Client: The target is pEK499-p136 HEPN domain-containing protein, from Anaerolineae.

Target sequence: MSDYKLEDEFISRTEKNLRAIEKLSREGESVYEVTQLINSLLGLLVYPRENFFDEIPEITRETMIKQGWPLPDEEISQIQNLRDLVKNMRNAVAHINIEFSANKNEIEGIRFKNYDIHDEGRKKPLWIGVYKLEPLKKFVNMLLARISKNKPLR

Starting minibinder: SRYERLVRIVRRAARRLAERRRDDDDDDDDDAREARREIFEEALEELAEVVGEEAVEILRALAVILGWL

Here is the predicted structure of the unmutated complex.
Amino acid sequence: MSDYKLEDEFISRTEKNLRAIEKLSREGESVYEVTQLINSLLGLLVYPRENFFDEIPEITRETMIKQGWPLPDEEISQIQNLRDLVKNMRNAVAHINIEFSANKNEIEGIRFKNYDIHDEGRKKPLWIGVYKLEPLKKFVNMLLARISKNKPLR
Amino acid sequence: SRYERLVRIVRRAARRLAERRRDDDDDDDDDAREARREIFEEALEELAEVVGEEAVEILRALAVILGWL
Repeated sequence: MSDYKLEDEFISRTEKNLRAIEKLSREGESVYEVTQLINSLLGLLVYPRENFFDEIPEITRETMIKQGWPLPDEEISQIQNLRDLVKNMRNAVAHINIEFSANKNEIEGIRFKNYDIHDEGRKKPLWIGVYKLEPLKKFVNMLLARISKNKPLR
Repeated sequence: SRYERLVRIVRRAARRLAERRRDDDDDDDDDAREARREIFEEALEELAEVVGEEAVEILRALAVILGWL
């Protein structure tokens, strides 16, 4: 998906979004602030490494269950291996096709939606996955450990 | 103000990341990735003082999914 590099254009766009948040955030809702912060920072995070997916093994769904990988609580078009799961999640994030659920000003979970690049109306998603926050944190920690195992930490 | 701190933190991180991208010859170089990760982690530490640890944990999760880490 994105070979897109971080450019001055993204910095300018991020600053514009932050100014808009400043105008709106005088209302003091903490979930609103977090959501707008995340949306504003996604531009900084939309620059994956070229070989990112090559480092993610094609562990089958059955093996993921055996190894304790959290799977989405709800899913449309079930993903059959770890690499495809991460690819769909990354595409959803990179295109800002994520929705946050909240209860009493706390985020409870994230819905990831991936669409075909040719589906301009976004009528039919290729995949939808929903993670509650704690399973998502565990998933991400396991993923990070898997792709960072050969690097010394500082 | 609180929002001025947030804007400064994000703007500084974005500028530092853009400078690393312009100066580096190879985006997948291990040193370049480490430098970008350090910039991101420093920004997260500063953001935690403004928006709390829960928001920072979400941002970290998204960064891993995007392949920054």

Consultant: Every structure and change in binding discussed here is predicted, not measured.

Client: Is it correct to say that the D27I+F40Y+I58R variant is predicted to outperform the starting design?

Consultant: No, it underperforms in the prediction. The binder's loop loses a charge, its second helix gains a hydroxyl, and its third trades a hydrophobic side chain for a charged one. Neither design has a reliable placement on the target, so contacts cannot explain the decline.

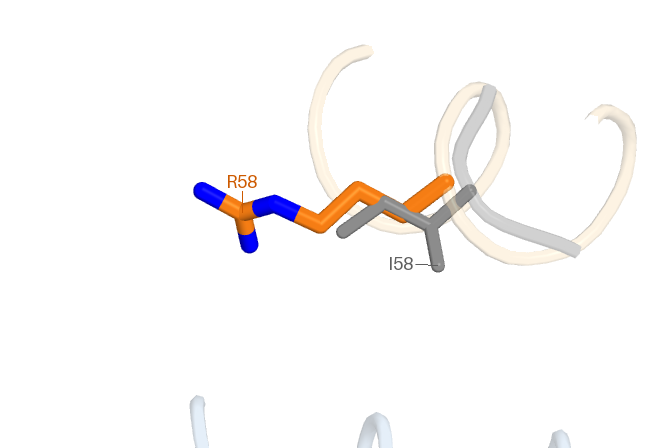
I58R, with the old binder laid onto the new pose and no target residue near enough to draw; close-ups show old side chains gray, new ones orange and target residues blue. Dashes in these pictures mark polar contacts in a single prediction; the text follows the consensus of the predictions, so the two can differ.

Client: What happens to predicted affinity when F40H+E57L+G67R is introduced?

Consultant: It falls. Binder position 40 becomes more polar, 57 turns hydrophobic, and the tail's flexible glycine gives way to arginine. With the binding mode unresolved, none can be singled out.

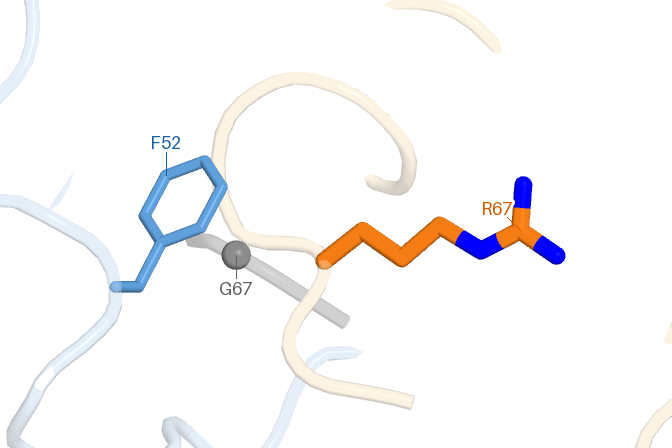
G67R with target Phe52.

Client: Will L6E let the binder engage the target more strongly?

Consultant: No, about as strongly by prediction. An acid replaces a leucine in the first helix, and the binder still finds no definite site.

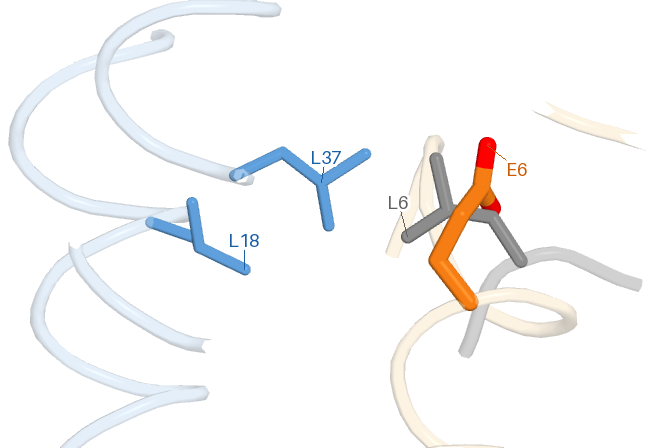
L6E with target Leu18 and Leu37.

Client: Briefly: V51R and binding?

Consultant: It impairs predicted binding. A long, charged side chain replaces a compact hydrophobic one in the second helix, but the placement is too uncertain to show why that hurts.

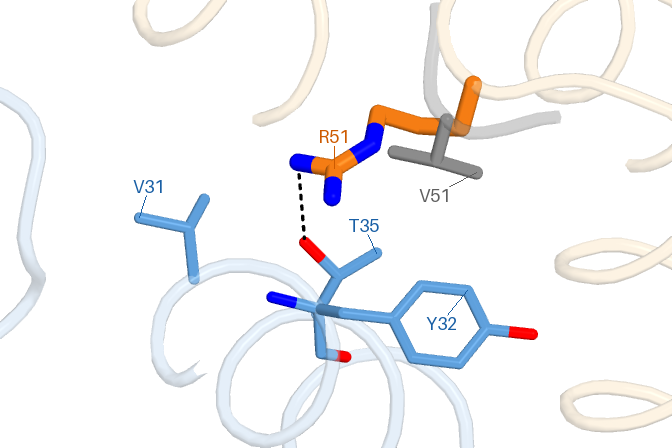
V51R with target Val31, Tyr32 and Thr35, the old binder laid onto the new pose.

Client: Evaluate how G67D affects this binder compared with the running best.

Consultant: It probably underperforms in modelled binding. Both charged replacements for binder Gly67 appear in poorer variants, so glycine's backbone freedom may matter, though no dependable contacts confirm this.

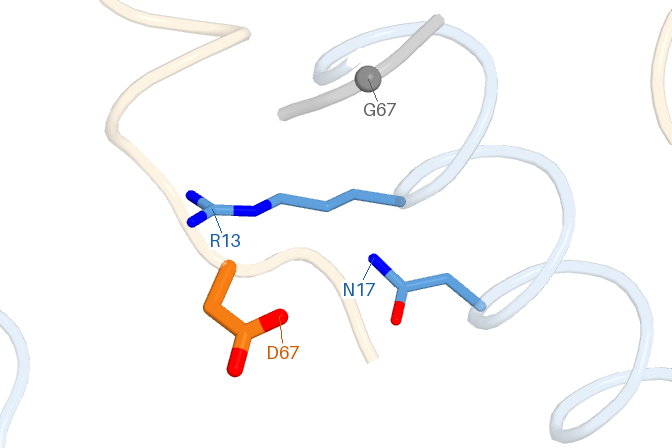
G67D with target Arg13 and Asn17, the old binder laid onto the new pose.

Client: Is it correct to say that F40Y alone is predicted to outperform the running best?

Consultant: No, computed performance is on par. The added hydroxyl does not settle the pose, and by itself it does not reproduce the decline of D27I+F40Y+I58R.

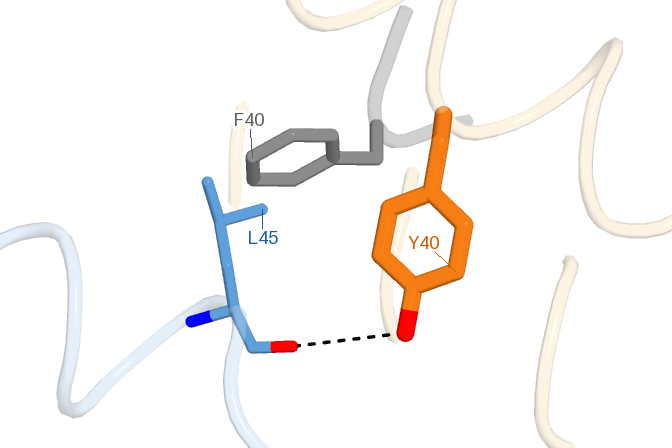
F40Y with target Leu45.

Client: What happens to predicted affinity with A18M+R33Y+I65W?

Consultant: It holds steady. Each binder helix gains a large uncharged side chain, yet no trustworthy interface emerges.

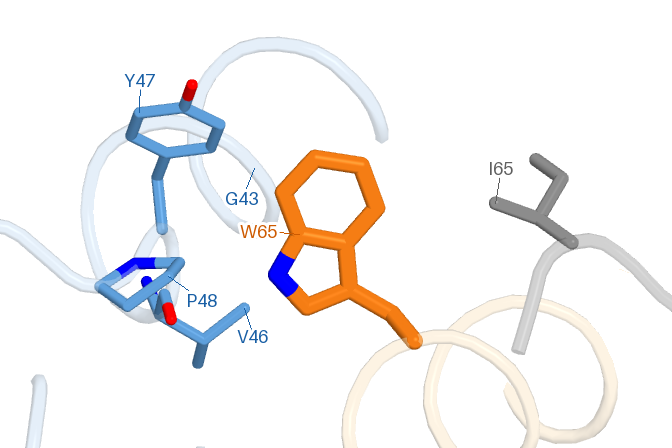
I65W with target Gly43, Val46, Tyr47 and Pro48, the old binder laid onto the new pose.

Client: Will A63P let the binder engage the target more strongly?

Consultant: No, it is expected to engage less strongly. Proline lacks the backbone NH a helix needs and may distort the binder's third helix. That is an inference from chemistry, as the pose remains uncertain.

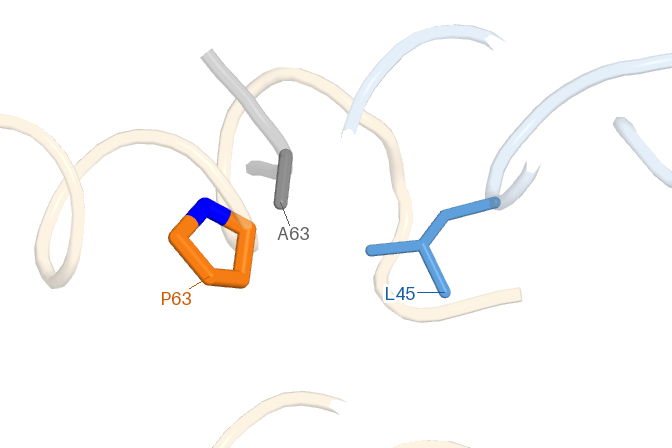
A63P with target Leu45.

Client: Briefly: R2Q+I65L+L66M and binding?

Consultant: No predicted effect. The first helix loses a charge and the third changes two hydrophobic shapes, leaving the binder's position in doubt.

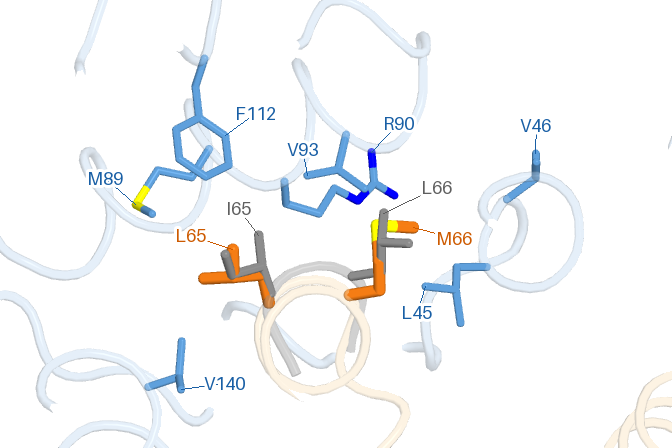
I65L and L66M with target Leu45, Val46, Met89, Arg90, Val93, Phe112 and Val140.

Client: Evaluate L17F+D27K+R33D against the running best.

Consultant: It probably matches it in computed binding. An aromatic ring in the first helix, with charge reversals in the loop and second helix, yields no convincing docking.

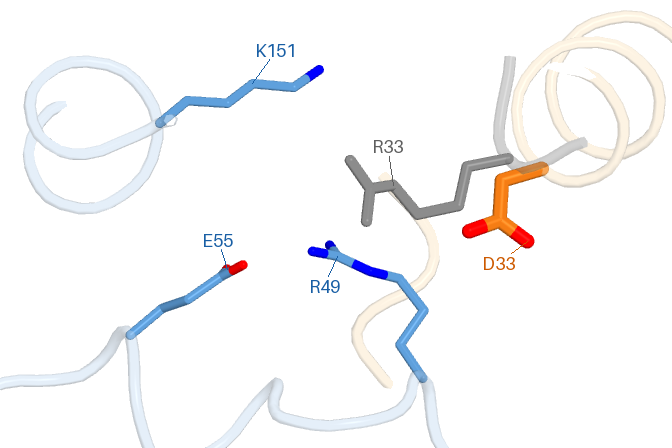
R33D with target Arg49, Glu55 and Lys151.

Client: Is it correct to say that R37Y is predicted to outperform the running best?

Consultant: No, the prediction puts them level. Trading a charge for a ring in the binder's second helix establishes no reliable contact.

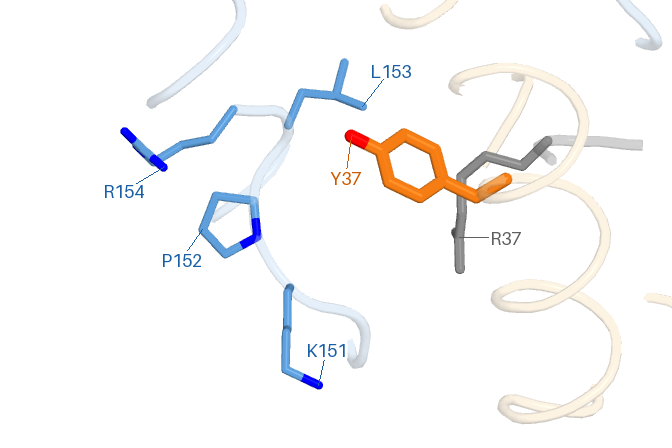
R37Y with target Lys151, Pro152, Leu153 and Arg154.

Client: What happens to predicted affinity with L17F alone?

Consultant: It holds steady. The larger hydrophobic side chain does not anchor the first helix, and the starting design remains the running best.

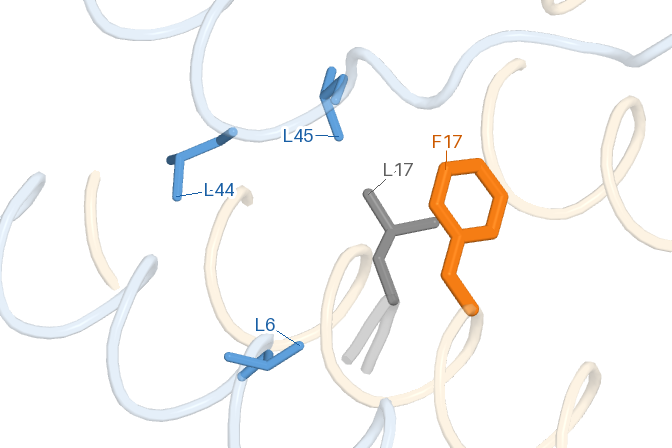
L17F with target Leu6, Leu44 and Leu45.

Client: Will Y3R+D27L+W68F let the binder engage the target more strongly?

Consultant: Yes, more strongly by prediction, and all three substitutions carry forward. The binder now adopts a credible pose. Its Arg3, in the first helix, lies against target Glu22, where a positive charge plausibly suits. Its Phe68, in the tail, rests on hydrophobic target Leu45, while Leu27 in the loop has no persistent partner. Because they arrive together, none earns the credit alone.

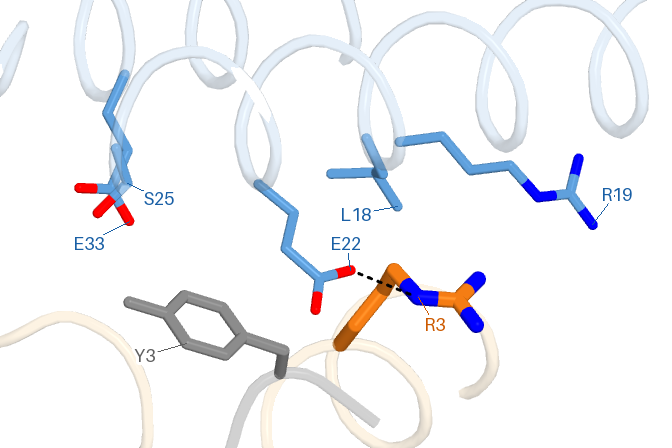
Y3R with target Leu18, Arg19, Glu22, Ser25 and Glu33.

Client: Briefly: R21Y and binding?

Consultant: It greatly improves predicted binding and joins the running best. Binder Arg21, late in the first helix, rested against target Tyr47. Tyr21 instead packs against target Val46 and hydrogen-bonds to the backbone of Leu44 and Val46. A rigid ring with a polar tip seems to suit this junction of helix and loop, which offers both hydrophobic surface and accessible backbone. Elsewhere, binder Arg3 gains a hydrogen bond to target Ser25, and binder Arg22 and Asp28 meet target Glu7 and Glu50, respectively.

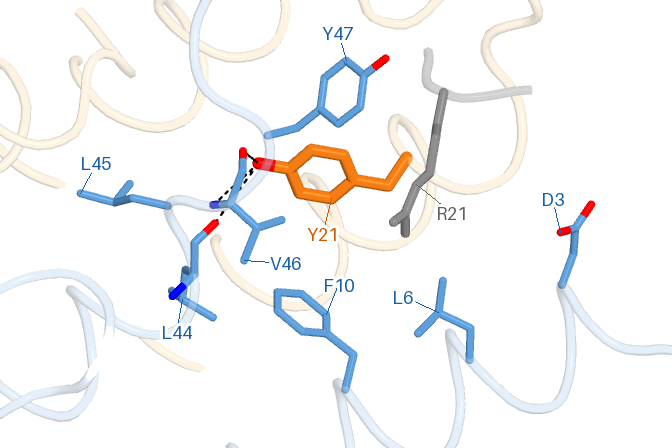
R21Y with target Asp3, Leu6, Phe10, Leu44, Leu45, Val46 and Tyr47.

Client: Evaluate A18I+A61Y+G67D against the running best.

Consultant: It probably underperforms by a wide margin, and the model no longer places it reliably. Beforehand, binder Ala18 sits against target Phe10 and Ile11, Ala61 against target Val140, and Gly67 forms a backbone-to-backbone hydrogen bond with target Arg49. Branched or aromatic bulk may crowd the alanine sites, and aspartate may disturb the tail's conformation. G67D also lowers predicted binding alone in the starting design, but its share here is unknown.

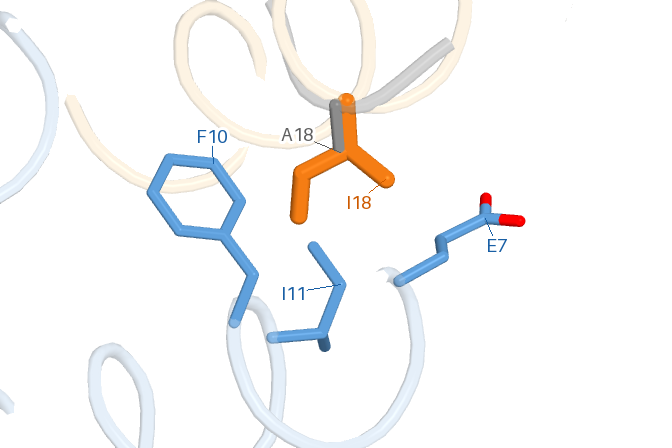
A18I with target Glu7, Phe10 and Ile11, the variant laid onto the earlier design's pose.

Client: Is it correct to say that I65F is predicted to outperform the running best?

Consultant: No, it underperforms badly in the prediction. Binder Ile65, in the third helix, nestles among target Met89, Arg90, Phe112 and Val140. Phenylalanine keeps Met89 and Val140 but trades the others for Leu136, Phe139 and Leu143. Binder Arg3 also loses target Ser25 and Ala61 loses target Val140, although Ala18 reaches target Glu7. The ring may shift how the whole binder sits. The earlier neutral variants carrying tryptophan or leucine here had no settled fit to disturb.

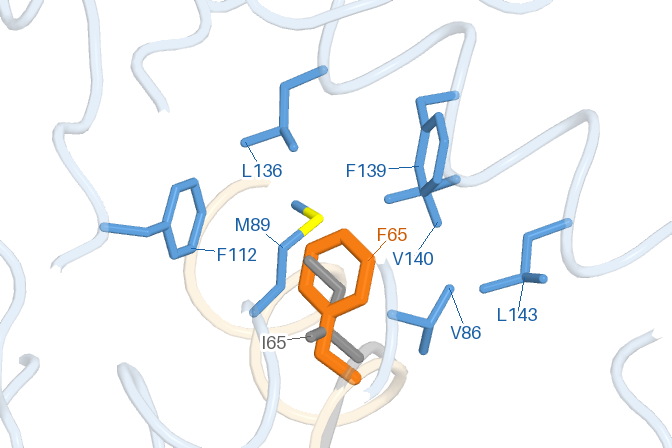
I65F with target Val86, Met89, Phe112, Leu136, Phe139, Val140 and Leu143.

Client: What happens to predicted affinity with A13L+E54K+A61M?

Consultant: It rises, making this the running best. In the first helix, Leu13 reaches target Leu44, where alanine had no lasting contact. In the third, Lys54 keeps the glutamate's packing against target Leu133 and adds a salt bridge to Glu106. Met61 extends beyond target Val140 to Leu136, Lys137 and Leu153, perhaps because a flexible chain can follow that surface.

There are trade-offs: binder Tyr21 loses its hydrogen bond to target Val46, Ala14 leaves target Thr14, and Ala18 leaves target Phe10. Binder Asp28 gains contacts with target Arg49 and the Glu50 backbone, but binder Arg33 approaches the like-charged Arg49. The gain belongs to the three substitutions as a set.

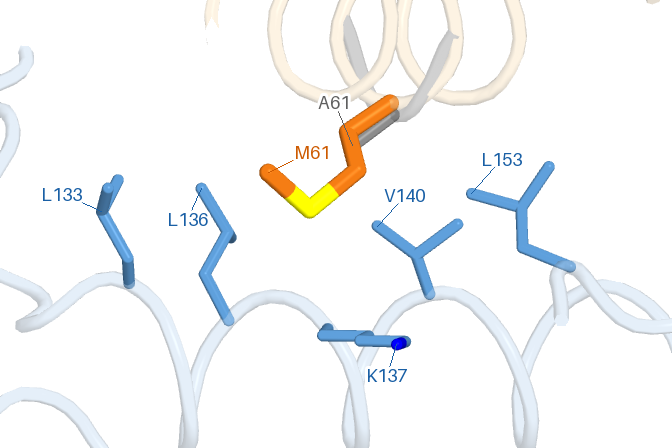
A61M with target Leu133, Leu136, Lys137, Val140 and Leu153.

Client: Will L6I+D30E+L69T let the binder engage the target more strongly?

Consultant: No, about as strongly in the model, so it is not kept. Binder Leu6 only grazes target Leu37, and isoleucine grazes both that and Leu18. Glu30 and Thr69 brush target Asn150 and Leu144, respectively, where their predecessors had no regular partner. These contacts are probably too marginal to matter.

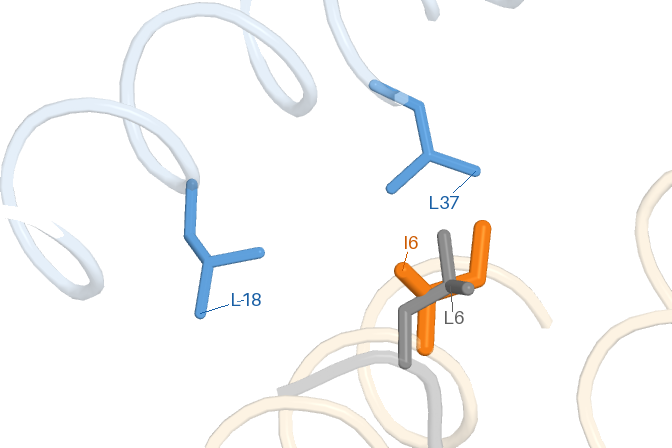
L6I with target Leu18 and Leu37.

Client: Briefly: A14V+L47I+M61V and binding?

Consultant: It impairs predicted binding. Binder Val61 retains target Leu136 and Lys137 but loses methionine's reach to Val140 and Leu153. Val14 keeps target Leu44 while swapping Phe10 for Ile11, and position 47 still only skims target Leu37 and Leu41. Binder Leu13 and Glu57 lose their packing against target Leu44 and Lys137, respectively, though Leu6 gains target Leu18. Lost packing is a plausible cause, but no substitution is isolated.

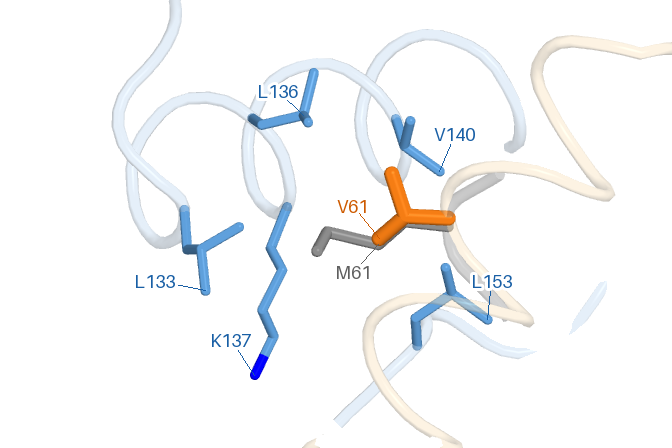
M61V with target Leu133, Leu136, Lys137, Val140 and Leu153.

Client: Which design is best overall?

Consultant: The one carrying Y3R+A13L+R21Y+D27L+E54K+A61M+W68F. It is predicted to bind far better than the start, with a confidently modelled interface.

Final sequence: SRRERLVRIVRRLARRLAERYRDDDDLDDDDAREARREIFEEALEELAEVVGEKAVEILRMLAVILGFL

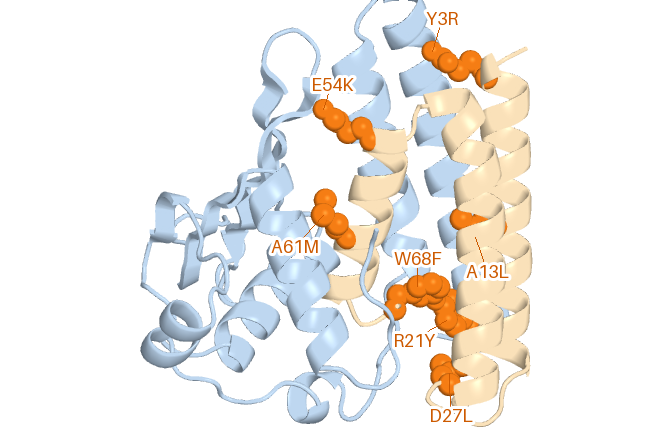
The final complex, with the target pale blue, the binder pale orange and side chains that differ from the start as orange spheres.

Client: What does this target want from a binder?

Consultant: The predictions favor two largely hydrophobic helical faces with polar edges. On the binder's first helix, Val7, Val10, Leu13, Ala14 and Leu17 cover target Phe10, Thr14, Leu18, Leu41 and Leu44. Tyr21, the clearest single gain, supplies a ring against target Tyr47 and a hydrogen bond to the Leu44 backbone.

On the third helix, aliphatic side chains at 58, 59, 62, 65 and 66 meet target Ile38, Leu41, Leu42, Met89, Val93 and Phe112. Long, flexible Met61 reaches target Val140 and Leu153, while binder Phe40 and Phe68 cover target Leu45.

Around the edges, the favored design pairs binder Arg2, Arg11, Arg22 and Lys54 with target Glu33, Glu15, Glu7 and Glu106, respectively. Binder Arg3 lies by target Glu22, and binder Glu57 pairs with target Lys137.

The predictions argue against phenylalanine at binder position 65, proline at 63, arginine at 51 and replacing Gly67 with a charged residue. More tentatively, since these appear only in combinations, they disfavor branched side chains in place of Ala14 and Ala18, and valine or tyrosine at 61.